Client: Which surface of the target does this nanobody cover?

Consultant: A proline-rich patch of strands and loops on a cupin type-1 domain-containing protein from Terriglobales. The complexes are computed models, so every binding outcome is a prediction rather than a measurement.

Client: Here is the target: MKRLIPALALALASSFVAAQTGGITVWSKGMPPDGIKGKAEFGDHELSISHREKDGRAELHKTKADVMVIQSGTATLVSGGEVIDPVPTAPNEIQGSGIRNGTKRTVGPGDVIEIPIGVPHQFFLAPGTQITYVVVKVVKQP

And the starting nanobody: QVQLQESGGGLVQAGGSLRLSCAASGSTISDKLVGWYRQAPGKQREFVAISSRKGAVDAGSVKGRFTISRDNAKNTVYLQMNSLEPEDTAVYYCNVFRRARDYWGQGTQVTVSA

Folding the sequences together gives this model.
Amino acid sequence: MKRLIPALALALASSFVAAQTGGITVWSKGMPPDGIKGKAEFGDHELSISHREKDGRAELHKTKADVMVIQSGTATLVSGGEVIDPVPTAPNEIQGSGIRNGTKRTVGPGDVIEIPIGVPHQFFLAPGTQITYVVVKVVKQP
Amino acid sequence: QVQLQESGGGLVQAGGSLRLSCAASGSTISDKLVGWYRQAPGKQREFVAISSRKGAVDAGSVKGRFTISRDNAKNTVYLQMNSLEPEDTAVYYCNVFRRARDYWGQGTQVTVSA
Repeated sequence: MKRLIPALALALASSFVAAQTGGITVWSKGMPPDGIKGKAEFGDHELSISHREKDGRAELHKTKADVMVIQSGTATLVSGGEVIDPVPTAPNEIQGSGIRNGTKRTVGPGDVIEIPIGVPHQFFLAPGTQITYVVVKVVKQP
Repeated sequence: QVQLQESGGGLVQAGGSLRLSCAASGSTISDKLVGWYRQAPGKQREFVAISSRKGAVDAGSVKGRFTISRDNAKNTVYLQMNSLEPEDTAVYYCNVFRRARDYWGQGTQVTVSA
């Protein structure tokens, strides 16, 4: 937090790295292009690479579905059920301490995961492990 | 089944204030996500504010002007609306989010005149 003023110019610089109208952007080897610091936002979808070395929080997106492609590592994905201790973290975004009555599944490289709008999900990692995956968030359109 | 009743809407001049109330019945709201959405004529229903027992989030468009609060003993949530603008004119709906479902009230009309 040594620079506390993320200017709108930084957002425009991220847009500059994104392909212009009609162009494409390639995330070579699953790495963000230069100038993208976390996720790329396109209005109807968002693209990011997530990396975890610890358990995630329970997450629920009221207006976004997730499409995830596991690139490396493994984790247990818990999905469905109900979010425990739900807290709003942003408009239409809910996090919590856990999931009650969810279904567990081990996920690993090559798995493609679709999580519908409104479905709670949480990753759990064994000690000393990691998981890295592409996330496309598909935004509910009017 | 939860039932929600909004009140406190009305006509107000720009720069004025209103406080909306949402009384809930059929379920306790103390451990639930409760919020406000609004819908102007011809527009999609849009997020205004939401609270849990421990925190709240509001839309950027109402930041600093609207405050959500709750009184768990009365099973009621409030929206304090200050510095009202004509663009705030809409039907305001109370919302409870429970078990991945949204529950809505009938709405209360807020009209802000220039």

Numbering each chain sequentially, without an antibody scheme, what touches what?

Consultant: The binder's Leu33 in CDR1 rests on the target's Pro86, Pro88 and Ile94, while Val57 in CDR2 covers target Pro88 through Pro91. In CDR3, Phe97 meets target Leu60, Lys62 and Ile94, and Arg99 and Asp102 form salt bridges with target Glu82 and Lys62, respectively.

Client: What does D58Y + A100V do?

Consultant: The modelled interface improves, making this the current lead. In CDR3, Ala100 grazes target Gly118, whereas the larger valine sits against target Pro120. In CDR2, position 58 loses its faint touch on target Pro91, and framework Tyr37 loses a hydrogen bond to target Lys62. Added nonpolar packing may explain the gain, but neither edit is isolated.

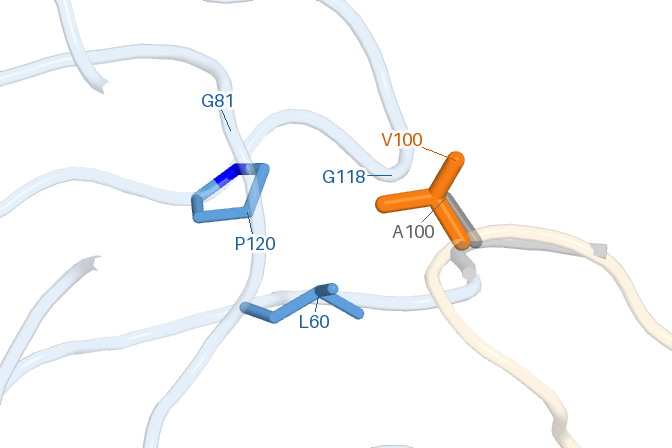
Binder edit A100V, with the old side chain gray, the new one orange, and target Leu60, Gly81, Gly118 and Pro120 blue. Only one of the repeated predictions is pictured each time, with dashes for its possible hydrogen bonds; the text follows the consensus of the predictions, so the two can differ.

Client: And adding V34A + R99G?

Consultant: This variant is superior by the score and becomes the current lead. The salt bridge to target Glu82 gives way to a backbone-to-backbone hydrogen bond between binder Gly99 and target Val83, and binder Phe97 gains target Pro86. Glycine's flexibility may let CDR3 settle closer. Position 34 in CDR1 has no stable contact either way, though it could contribute indirectly.

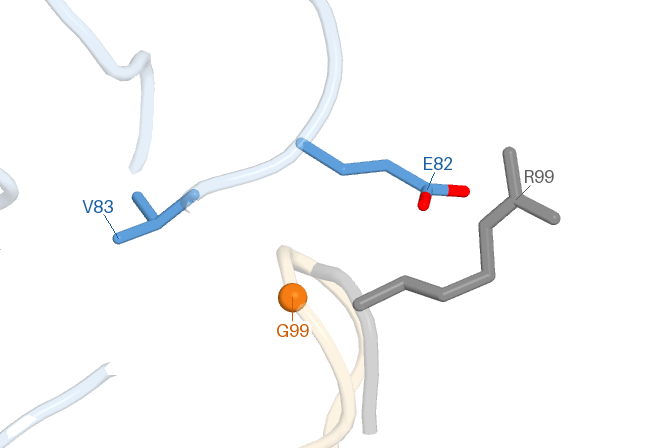
Binder edit R99G beside target Glu82 and Val83.

Client: How about V57L + F97L?

Consultant: It is far inferior by the score. In the current lead, binder Val57 lies against target Pro88, Ala90 and Pro91, and binder Phe97 against target Leu60, Lys62, Pro86 and Ile94. The variant cannot be placed reliably, so staying hydrophobic is apparently insufficient.

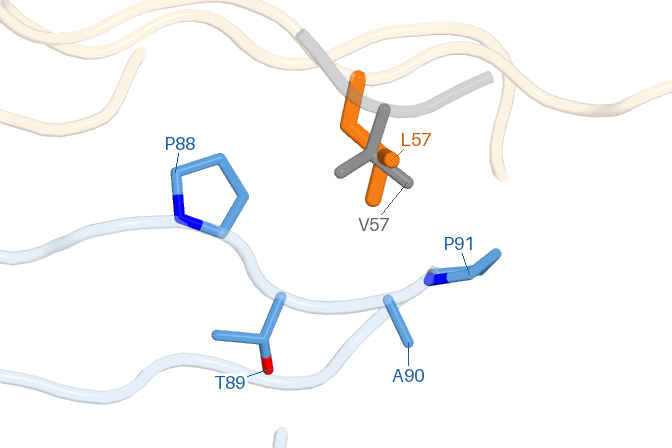
Binder edit V57L beside target Pro88, Thr89, Ala90 and Pro91.

Client: V57A alone?

Consultant: It is predicted to destabilize the complex greatly, leaving no dependable binding geometry. Alanine lacks valine's branches and probably cannot cover the target's proline rings.

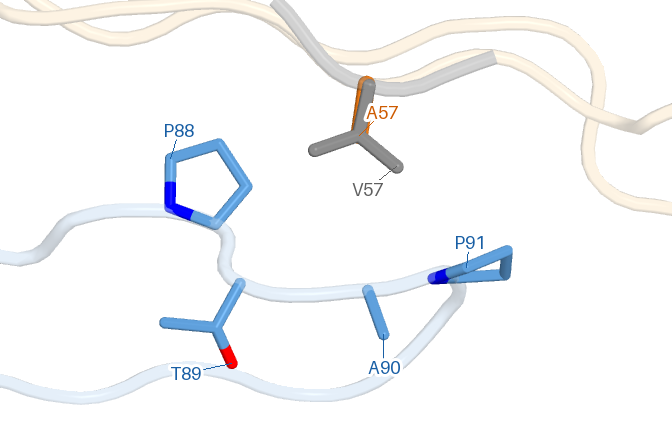
Binder edit V57A with target Pro88 through Pro91.

Client: What about V57S?

Consultant: It is expected to reduce affinity sharply, and the binder's placement is uncertain. Small, polar serine seems a poor substitute for valine on this largely nonpolar stretch.

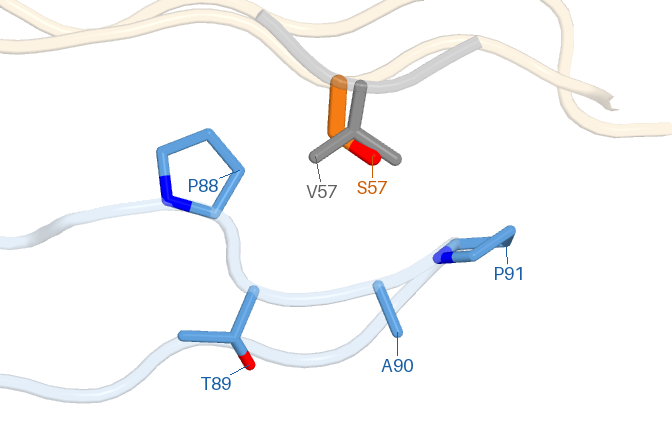
Binder edit V57S with target Pro88 through Pro91.

Client: How does L33E + V57A fare?

Consultant: The modelled interface deteriorates severely, with no trustworthy arrangement. Glutamate brings a charge where binder Leu33 meets the target's nonpolar Pro86, Pro88 and Ile94. That is plausibly costly, but V57A does badly alone, so the glutamate's share is unknown.

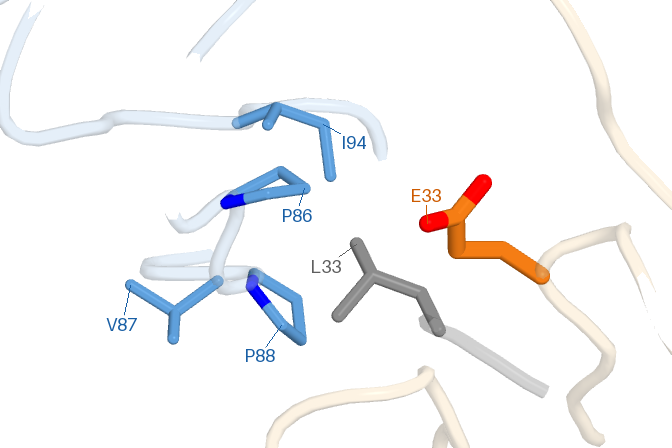
Binder edit L33E near target Pro86, Val87, Pro88 and Ile94.

Client: And V57R + Y58R?

Consultant: By the score it is much inferior to the current lead, and its docking is unresolved. Long, charged side chains replace both the binder's compact valine and a tyrosine that only brushes target Pro91. Losing the valine's packing is the likelier cause, though the edits are not separated.

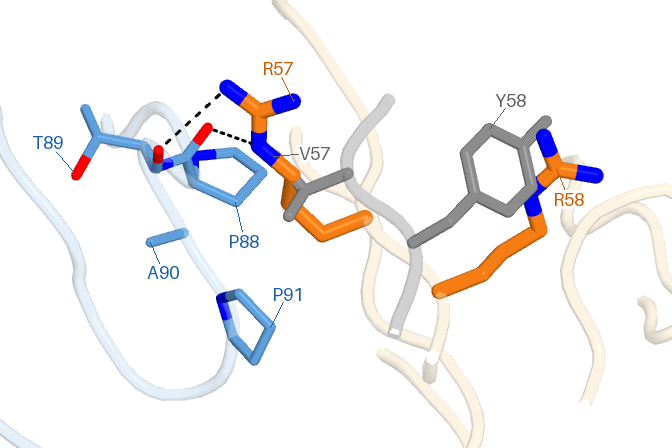
Binder edits V57R + Y58R near target Pro88 through Pro91.

Client: What happens with L33I?

Consultant: It is predicted to destabilize the complex strongly, and no convincing orientation emerges. Isoleucine matches leucine in size but branches nearer the backbone, which may spoil the fit against target Pro86, Pro88 and Ile94.

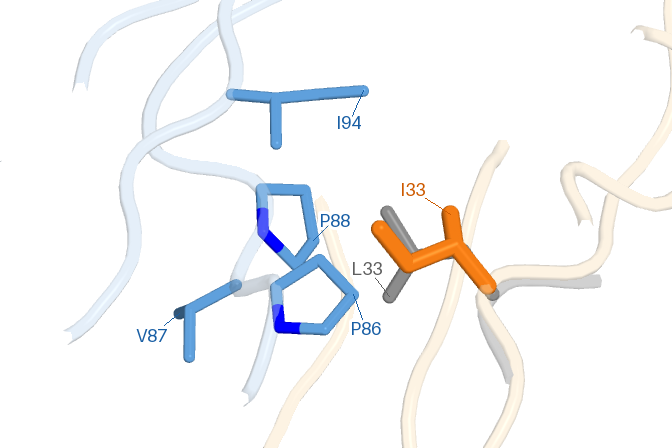
Binder edit L33I laid onto the earlier design's pose, with target Pro86, Val87, Pro88 and Ile94.

Client: And Y58F + G99K?

Consultant: The score is essentially level, so the current lead stays. Either aromatic ring at binder position 58 merely skims target Pro91. Binder Lys99 leans on target Glu82, while the backbone bond to target Val83 disappears, as does binder Phe97's contact with target Pro86. These changes may offset one another.

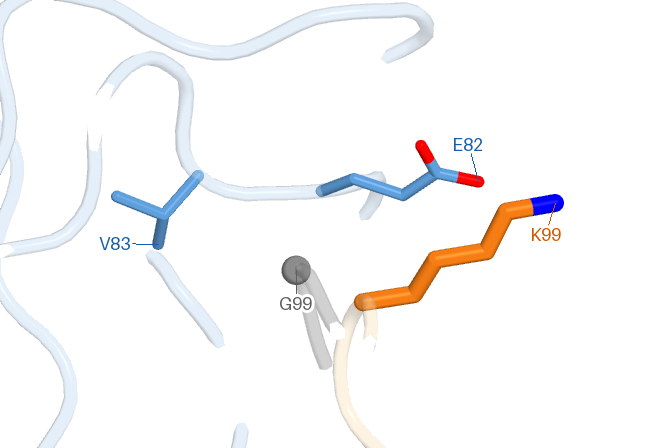
Binder edit G99K beside target Glu82 and Val83.

Client: What does F97L do by itself?

Consultant: The modelled interface deteriorates greatly. Where the ring spans target Leu60, Lys62, Pro86 and Ile94, leucine only just reaches Leu60 and Ile94. Binder Gly99 also loses its bond to target Val83, and a new hydrogen bond from binder Asn95 to target Lys62 does not compensate. The broad ring may hold CDR3 in position.

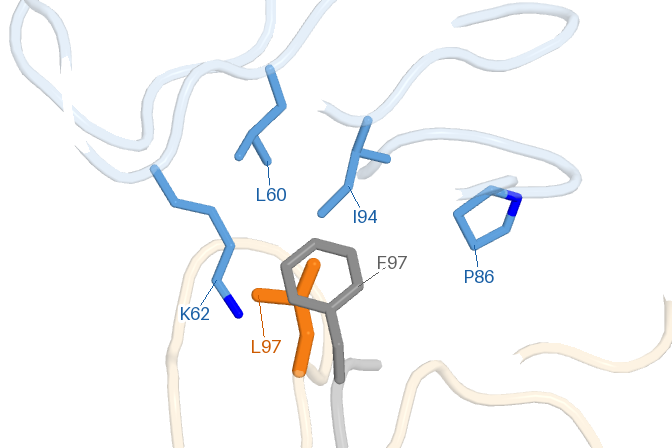
Binder edit F97L among target Leu60, Lys62, Pro86 and Ile94.

Client: How about L33I + N95Y?

Consultant: The pair is expected to reduce affinity greatly, and yields no reliable complex. Asn95 in CDR3 lightly touches target Lys62, and tyrosine might crowd that spot, but L33I alone could account for the result.

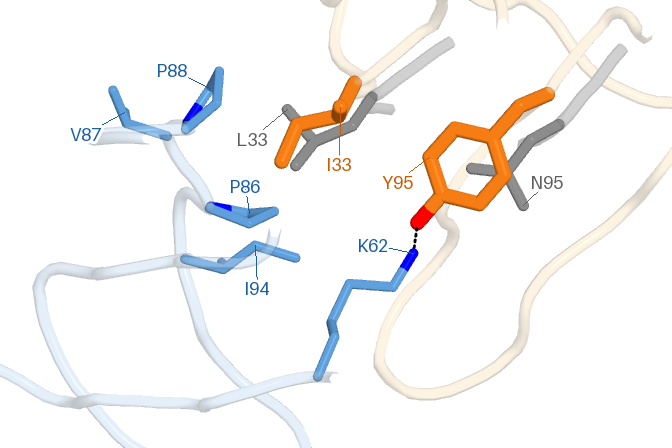
Binder edits L33I + N95Y with target Lys62, Pro86, Val87, Pro88 and Ile94.

Client: S52T + F97Y?

Consultant: It is far inferior by the score, with contacts too uncertain to read. Threonine adds a methyl where Ser52 in CDR2 meets target Pro88, and tyrosine adds a hydroxyl to the ring beside target Leu60 and Ile94. Either addition might lack room.

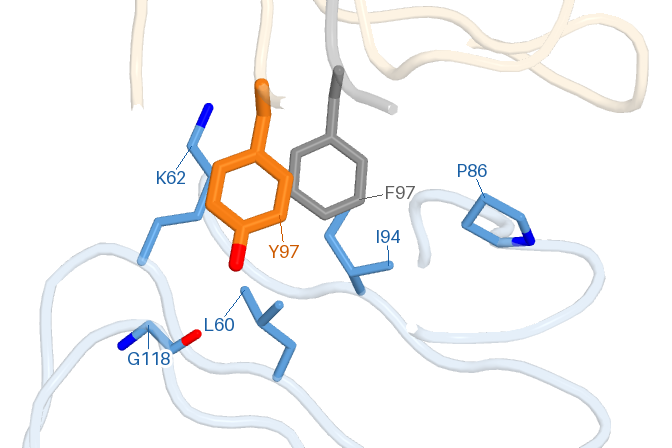
Binder edit F97Y among target Leu60, Lys62, Pro86, Ile94 and Gly118.

Client: And S52L?

Consultant: It is predicted to destabilize the complex severely, leaving the binder without a clear position. Serine's spot against target Pro88 may be too tight for leucine.

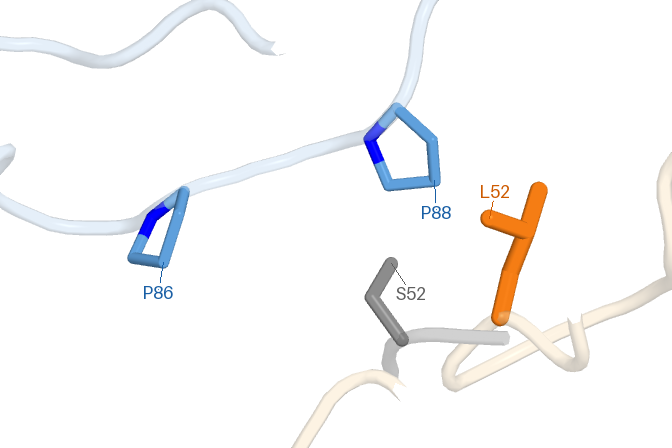
Binder edit S52L near target Pro86 and Pro88.

Client: What comes of I50M?

Consultant: It is expected to enhance affinity, and becomes the current lead. This CDR2 position contacts target Pro88 before and after, while framework Phe47 gains contact with target Asn92. Flexible, unbranched methionine may let neighbouring residues fit more closely.

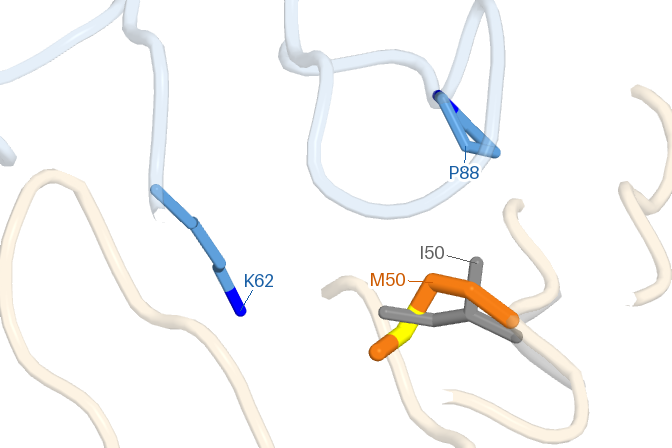
Binder edit I50M with target Lys62 and Pro88.

Client: How does M50I + V57N compare?

Consultant: The modelled interface deteriorates sharply, and no credible docking remains. Restoring isoleucine beside target Pro88 only returns to the previous lead, so the collapse points to polar asparagine replacing the valine that covers target Pro88 through Pro91.

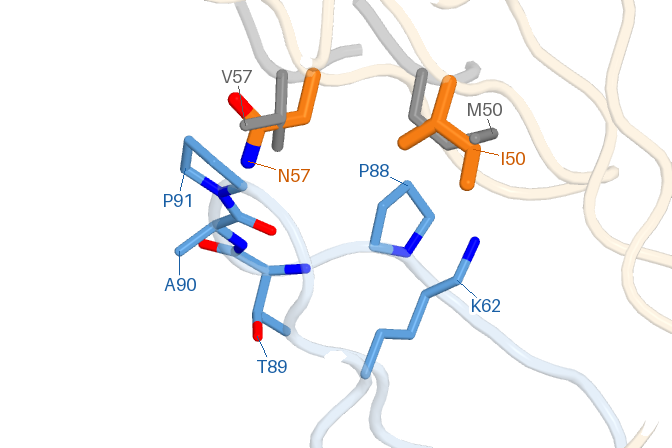
Binder edits M50I + V57N with target Lys62 and Pro88 through Pro91.

Client: And L33I with the binder's Met50 in place?

Consultant: It is far inferior by the score. Isoleucine keeps target Pro86, Val87 and Ile94 but loses Pro88. Binder Phe97 loses target Lys62 and Pro86, and the backbone bond to target Val83 goes. Binder Tyr37 gains a hydrogen bond to target Lys62, and binder Met50 reaches target Asn92, suggesting a shifted, poorer fit.

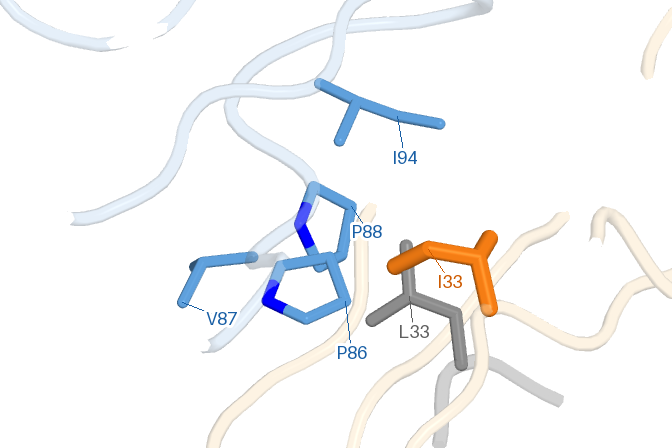
Binder edit L33I beside target Pro86, Val87, Pro88 and Ile94.

Client: Which design is best overall?

Consultant: The one carrying V34A + I50M + D58Y + R99G + A100V, which is far superior to the start by the score and has a confidently predicted interface: QVQLQESGGGLVQAGGSLRLSCAASGSTISDKLAGWYRQAPGKQREFVAMSSRKGAVYAGSVKGRFTISRDNAKNTVYLQMNSLEPEDTAVYYCNVFRGVRDYWGQGTQVTVSA

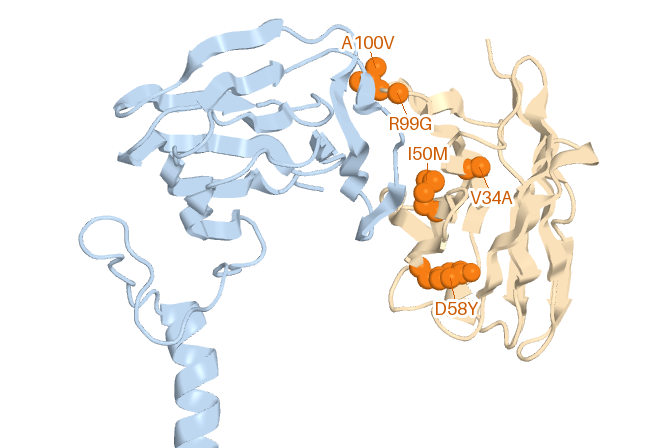
The whole final complex, target pale blue and binder pale orange, with side chains that differ from the start as orange spheres.

Client: So what does this target want from a binder?

Consultant: The predictions favor precisely shaped nonpolar side chains: binder Leu33 against target Pro86 through Pro88 and Ile94, binder Val57 along target Pro88 through Pro91, and binder Phe97 across target Leu60, Lys62, Pro86 and Ile94. Nearby on the binder, they favor flexible Met50 and small Ser52.

In CDR3, Gly99 bonds to the backbone of target Val83 and Val100 meets target Glu82 and Pro120, though neither is tested alone and a Lys99 variant does about as well. The binder's unedited Tyr37, Gln44, Phe47 and Asp102 add support, the last through its salt bridge to target Lys62.

On the binder, the predictions argue against a smaller or polar residue at 57, bulk at 52, losing the ring at 97, and even isoleucine for leucine at 33.